# Editing a nanobody against head decoration protein

The target is head decoration protein from Pseudomonadota: MPNVITESRRTAEFLISEANGHRSREEVTVTGGAYTPGTVLGRVTTSGKHTIHDPTAEDGSETAVAVLHAVVDASDGDRRATIIARDAEVNGLALSWFDGATDPQKAAGVADLAAVGIIVR

The starting nanobody, numbered sequentially along its chain, is: DVQLVESGGGLVQAGGSLRVSCAASGRTDSIHTMGWFRQAPGKEREFVAAILLGYDITYYADSVKGRFTISRDSAKNTVYLQMNSLKPEDTAVYYCAAGKSNGIRRGRFGEQINYWGQGTQVTVSS

Structure prediction before any mutation:
Amino acid sequence: MPNVITESRRTAEFLISEANGHRSREEVTVTGGAYTPGTVLGRVTTSGKHTIHDPTAEDGSETAVAVLHAVVDASDGDRRATIIARDAEVNGLALSWFDGATDPQKAAGVADLAAVGIIVR
Amino acid sequence: DVQLVESGGGLVQAGGSLRVSCAASGRTDSIHTMGWFRQAPGKEREFVAAILLGYDITYYADSVKGRFTISRDSAKNTVYLQMNSLKPEDTAVYYCAAGKSNGIRRGRFGEQINYWGQGTQVTVSS
């Protein structure tokens, strides 16, 4: 039986490949919680800040646009963090989705990511 | 599936301290968050503290910040809540909670809970 306390995810554990010269990465402002590497992110339209991709949201974050590169604690204030924003291949088994996301919602998120050049394998 | 068992509740004088524990068992490999909620008679269950397992990132309700500490024992499947400077208004049944989400949304932790314990009574006398 594994322990209740699992090993932490490593930075970029989900990442299979990315574009040369850091073209795949961006530094953004993350808000709204603590998130781990591989978390699928959306962008809040009014603020430009990134938060967990919530397929039921109405603020822009209902569209998946990125994957979080490293752990970030934005639960008590916004934080700068690195995201994978384009031109990358990622391991689908290492992605973290919104709690309770259905298979169709995950599939829609995968399609969203493909639209920005992030291919889920 | 996952079973959560609280222990350590009891009666304590105002200003005192108490530590409650939550032992998790079963299929715990999918559990990424744990925390504590409490419910006083006639009130809604309210968030107390949470921990993101593996990273030991912690969160607290404003009413307990600086007085309560959530922690885990990496050698055991156990999470603790150390409650210091206790007040009569801390009197409640304390529930252990666990979630599968690999993150904690601010103000929304209750929506992320998949498993609840049976609760342990904490009573703070004036």

All structures here are computed, and every effect on binding is a prediction, not a measurement.

## 1. L53F

Binder L53, in CDR2, rests against target I5. What does L53F do?

It is predicted to impair binding. F53 keeps no steady contact, suggesting that the rigid ring fits beside target I5 less well than leucine.

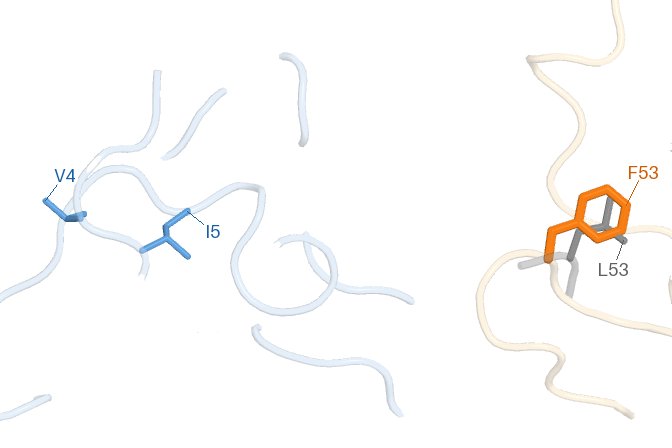
L53F near target V4 and I5, with the old side chain gray, the new one orange and target residues blue. Each close-up shows one of several predicted models, with close polar atoms joined by dashes; the discussion ignores those that don't recur across predictions.

## 2. I104G

Binder I104, in CDR3, forms a backbone-to-backbone hydrogen bond with target A34. How does I104G fare?

Predicted binding is far weaker, and the mutant cannot be placed reliably on the target. Glycine could form the same bond, so the side chain may help hold the loop in shape.

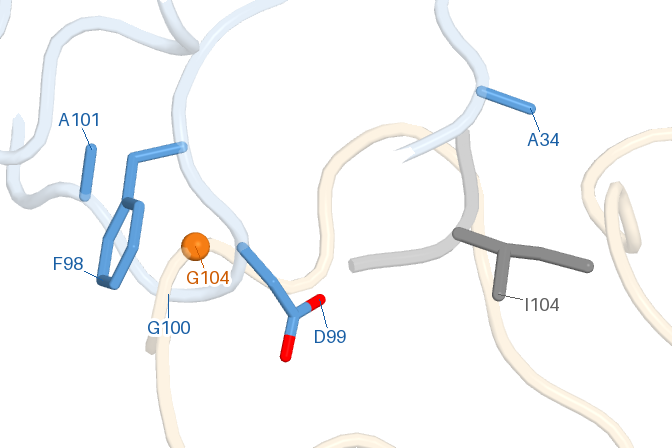
I104G laid onto the earlier pose, near target A34, F98 and D99.

## 3. L52F

Binder L52, in CDR2, grazes target A34 and T36. What follows from L52F?

The edit is predicted to be strongly deleterious. No dependable binding mode emerges, perhaps because this spot has too little room for a ring.

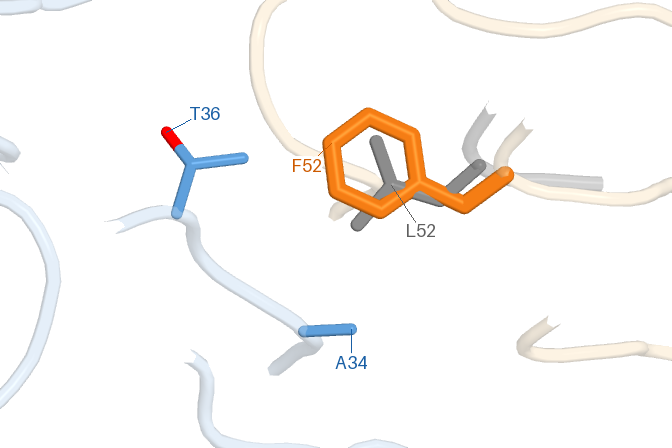
L52F beside target A34 and T36.

## 4. G26L

Binder G26, in CDR1, has no lasting target contact. What is the effect of G26L?

It is predicted to be neutral and is not kept. L26 also stays off the target, which probably explains the tolerance, although binder Y55 loses contact with target R9 and binder Y59 stops packing against target A34.

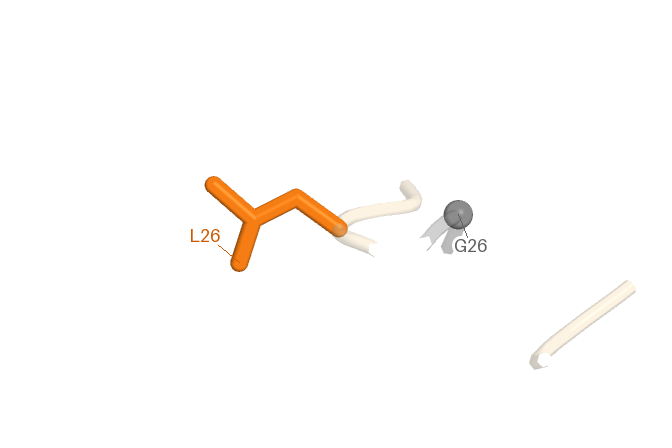
G26L, with the old binder laid onto the new pose and no target residue close enough to draw.

## 5. S101R

Binder S101, in CDR3, touches and hydrogen-bonds to target D99. Where does S101R rank?

It ranks far lower, with no trustworthy pose. Arginine complements aspartate in charge, but its length and bulk may not fit here.

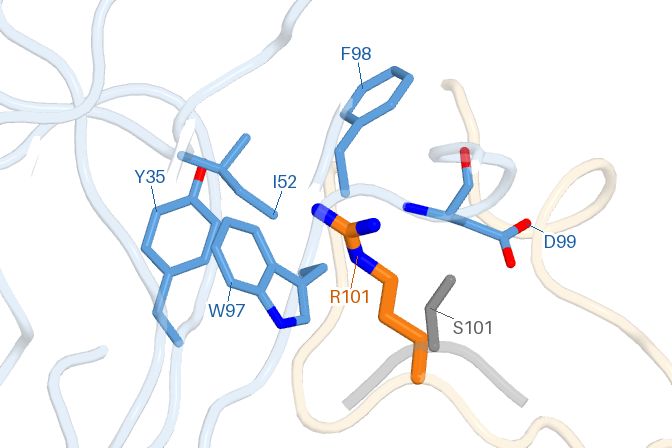
S101R near target Y35, F98 and D99.

## 6. N102K

Binder N102, in CDR3, lies against target T36, hydrogen-bonding to it through the backbone and to target T36 and S96 through the side chain. What does N102K do?

It is predicted to improve binding, and this mutant replaces the starting design as the incumbent. K102 keeps only the backbone bond. The pose shifts, some contacts of binder Y59, S101 and R106 disappear, and binder framework residue K65 gains a salt bridge with target D76. The benefit may come from that repositioning.

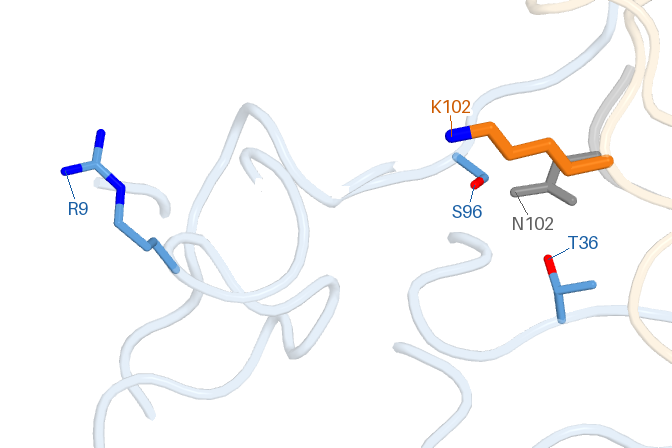
N102K near target R9, T36 and S96.

## 7. Y59M+S101R+R106H

Binder Y59, in CDR2, contacts target S75, while binder S101 now just brushes target D99. Binder R106, in CDR3, lies against target G32 and S75 and hydrogen-bonds to target T31 and the backbones of G32 and A74. How does Y59M+S101R+R106H compare with the incumbent?

It is predicted to bind far more weakly, and its placement is uncertain. S101R was damaging alone in the starting design and may suffice here, so the other edits cannot be judged.

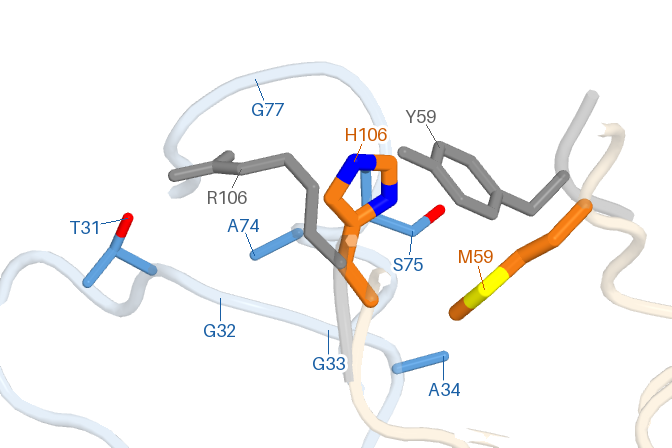
R106H and Y59M near target T31, G32, A74 and S75.

## 8. T58F

Binder T58, in CDR2, makes only glancing contact with target D73 and S75. What happens with T58F?

The mutant ranks far lower. F58 finds no steady partner, although binder I57 gains contact with target A34 and binder S101 hydrogen-bonds to target D99. These contacts do not explain the drop.

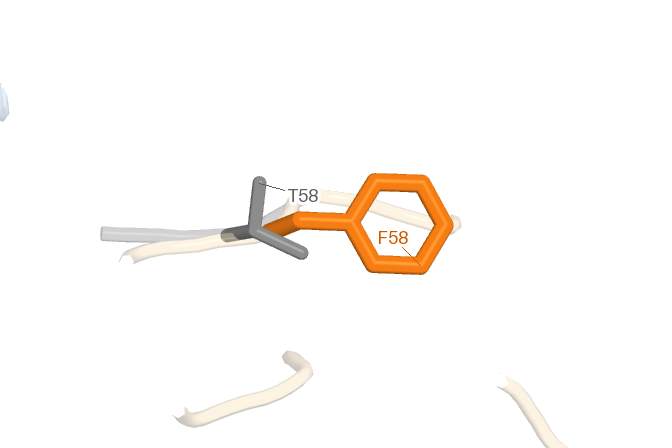
T58F, with no target residue near enough to draw.

## 9. I104N

In the incumbent, binder I104 still pairs its backbone with that of target A34. What does I104N do?

It is predicted to impair binding severely, leaving the pose unresolved. Since neither glycine nor the similarly sized but polar asparagine substitutes, the loop may depend on a branched, hydrophobic side chain here.

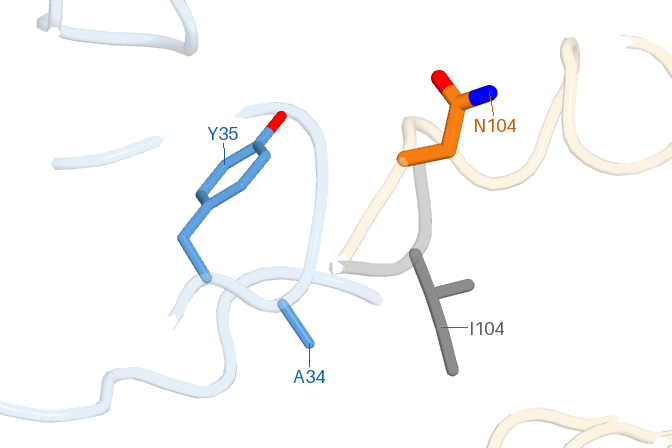
I104N laid onto the earlier pose, beside target A34 and Y35.

## 10. R105H+R106G+R108N

In the binder's CDR3, R105 lies against target I52 and F98 and forms a salt bridge with target D54. Binder R106 engages target T31, G32, A74 and S75, and binder R108 skims target D54. How does R105H+R106G+R108N fare?

Predicted binding is much weaker, with no reliable arrangement of the complex. Removing the arginines probably costs both packing and charge attraction to this acidic surface, but no single edit can be blamed.

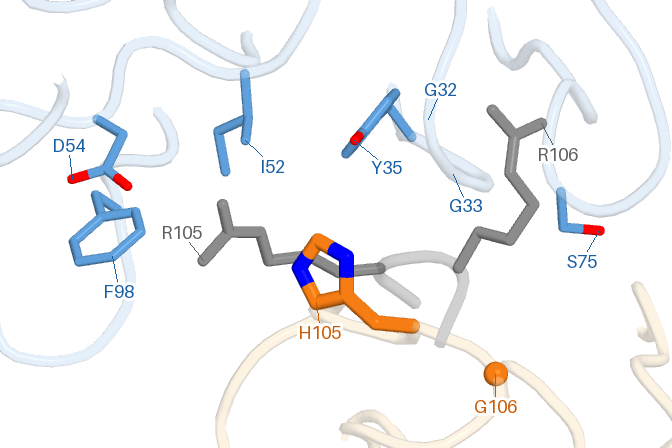
R105H and R106G laid onto the earlier pose, near target G32, I52, D54, S75 and F98.

## 11. I31V+K100H+S101A

Binder I31 in CDR1 and K100 in CDR3 lack steady target contacts, and binder S101 lightly touches target D99. What comes of I31V+K100H+S101A?

The combination is predicted to be beneficial and joins N102K in the incumbent. V31 stays off the target, H100 grazes target D99, and A101 settles against it. A snug fit for alanine would agree with the poor showing of arginine, though none of these edits is tested alone.

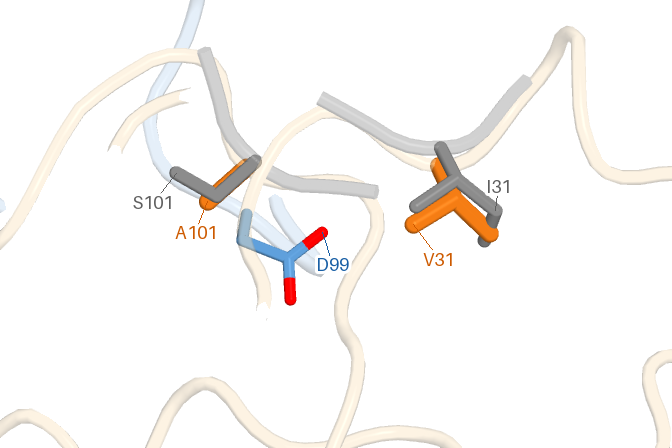
S101A and I31V, with target D99.

## 12. R105Q

Binder R105 still contacts target I52 and F98 and pairs with the charge of target D54. What is the effect of R105Q?

Predicted binding is about the same, so the incumbent stays. Q105 preserves the packing, while binder R108 takes over the salt bridge to target D54, which may compensate for the lost charge.

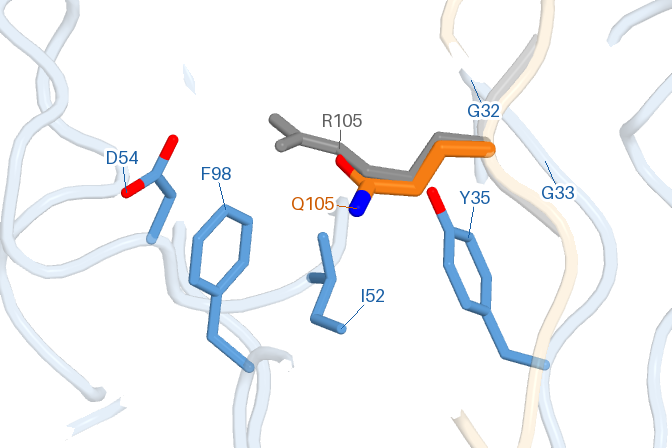
R105Q near target I52, D54 and F98.

## 13. R105F

With binder R105 still engaging target I52, D54 and F98, where does R105F rank?

It ranks lower. F105 contacts target Y35, I52 and F98, and binder R108 bridges to target D54 and reaches F98. However, binder Y55 loses target P37, and binder R106 loses target A74 and S75. Unlike flexible glutamine, the ring may gain local packing at the expense of the wider fit.

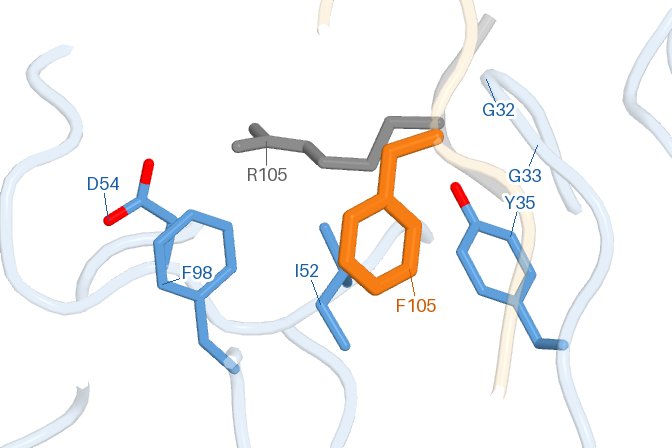
R105F near target Y35, I52, D54 and F98.

## 14. Y55V

Binder Y55, in CDR2, covers target T36, P37 and V71. What does Y55V do?

The mutant is predicted to bind much more weakly and has no well-defined pose. Valine is hydrophobic but probably too short to span this largely nonpolar patch.

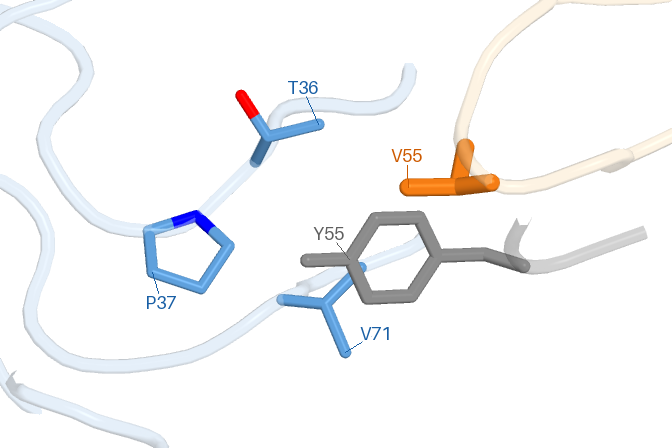
Y55V beside target T36, P37 and V71.

## 15. G103Y

Binder G103, in CDR3, makes slight contact with target A34 and Y35. How does G103Y fare?

Predicted binding is stronger, and the edit enters the incumbent. Y103 nestles against target Y35, I52 and F98 and hydrogen-bonds to the backbone of target D99, while binder R105 adds packing against target D54. The ring likely fills hydrophobic space that glycine leaves empty, with the hydroxyl suited to its polar edge.

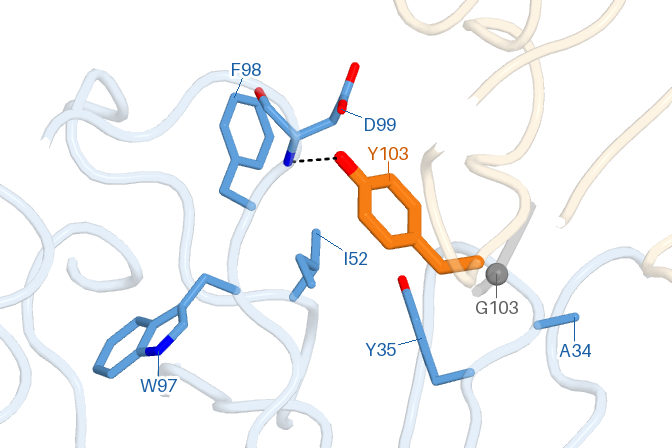
G103Y near target Y35, I52, F98 and D99.

## 16. Y55F

Binder Y55 still lies across target T36, P37 and V71. What follows from Y55F?

The edit is predicted to be neutral, and tyrosine stays. F55 retains those contacts and adds target R10. Taken with Y55V, this suggests that the ring matters more than the hydroxyl.

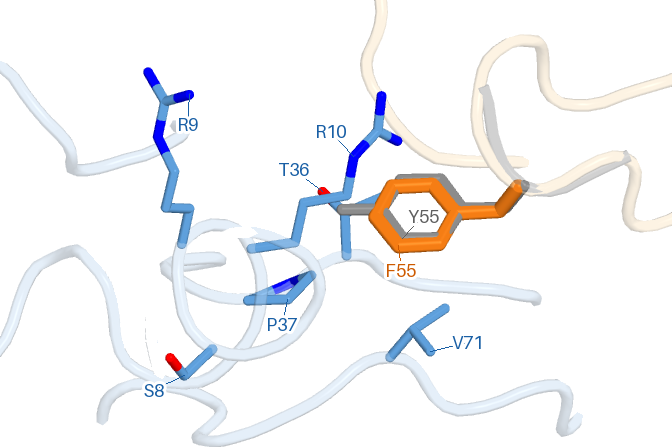
Y55F near target R10, T36, P37 and V71.

## The final design and what the target wants

The best design carries I31V+K100H+S101A+N102K+G103Y and ranks far higher than the start, with a confidently predicted interface. Its sequence is: DVQLVESGGGLVQAGGSLRVSCAASGRTDSVHTMGWFRQAPGKEREFVAAILLGYDITYYADSVKGRFTISRDSAKNTVYLQMNSLKPEDTAVYYCAAGHAKYIRRGRFGEQINYWGQGTQVTVSS

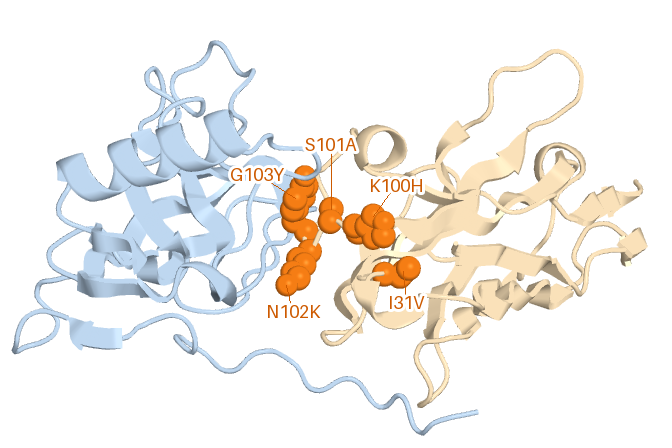
The final complex, with the target pale blue, the binder pale orange and side chains that differ from the start as orange spheres.

The predictions favor a CDR3 whose backbone hydrogen-bonds through binder positions 102, 104 and 106 to target T36, A34 and G32, respectively. Along that loop they favor a small residue at 101, lysine over asparagine at 102, isoleucine at 104, and tyrosine at 103 to meet target Y35, I52 and F98. Binder position 105 accepts arginine or glutamine, with binder R105 or R108 pairing with target D54. Binder R106 is well connected but is never edited alone.

In CDR2, the predictions favor leucine at 52 and an aromatic ring at 55 over target T36, P37 and V71. Binder I57 and Y59 extend the modeled interface to target D73 and S75, and framework K65 pairs with target D76.

The binder changes that the predictions argue against are phenylalanine at 52, 53, 58 or 105, valine at 55, arginine at 101, glycine or asparagine at 104, and losing R105, R106 and R108 together.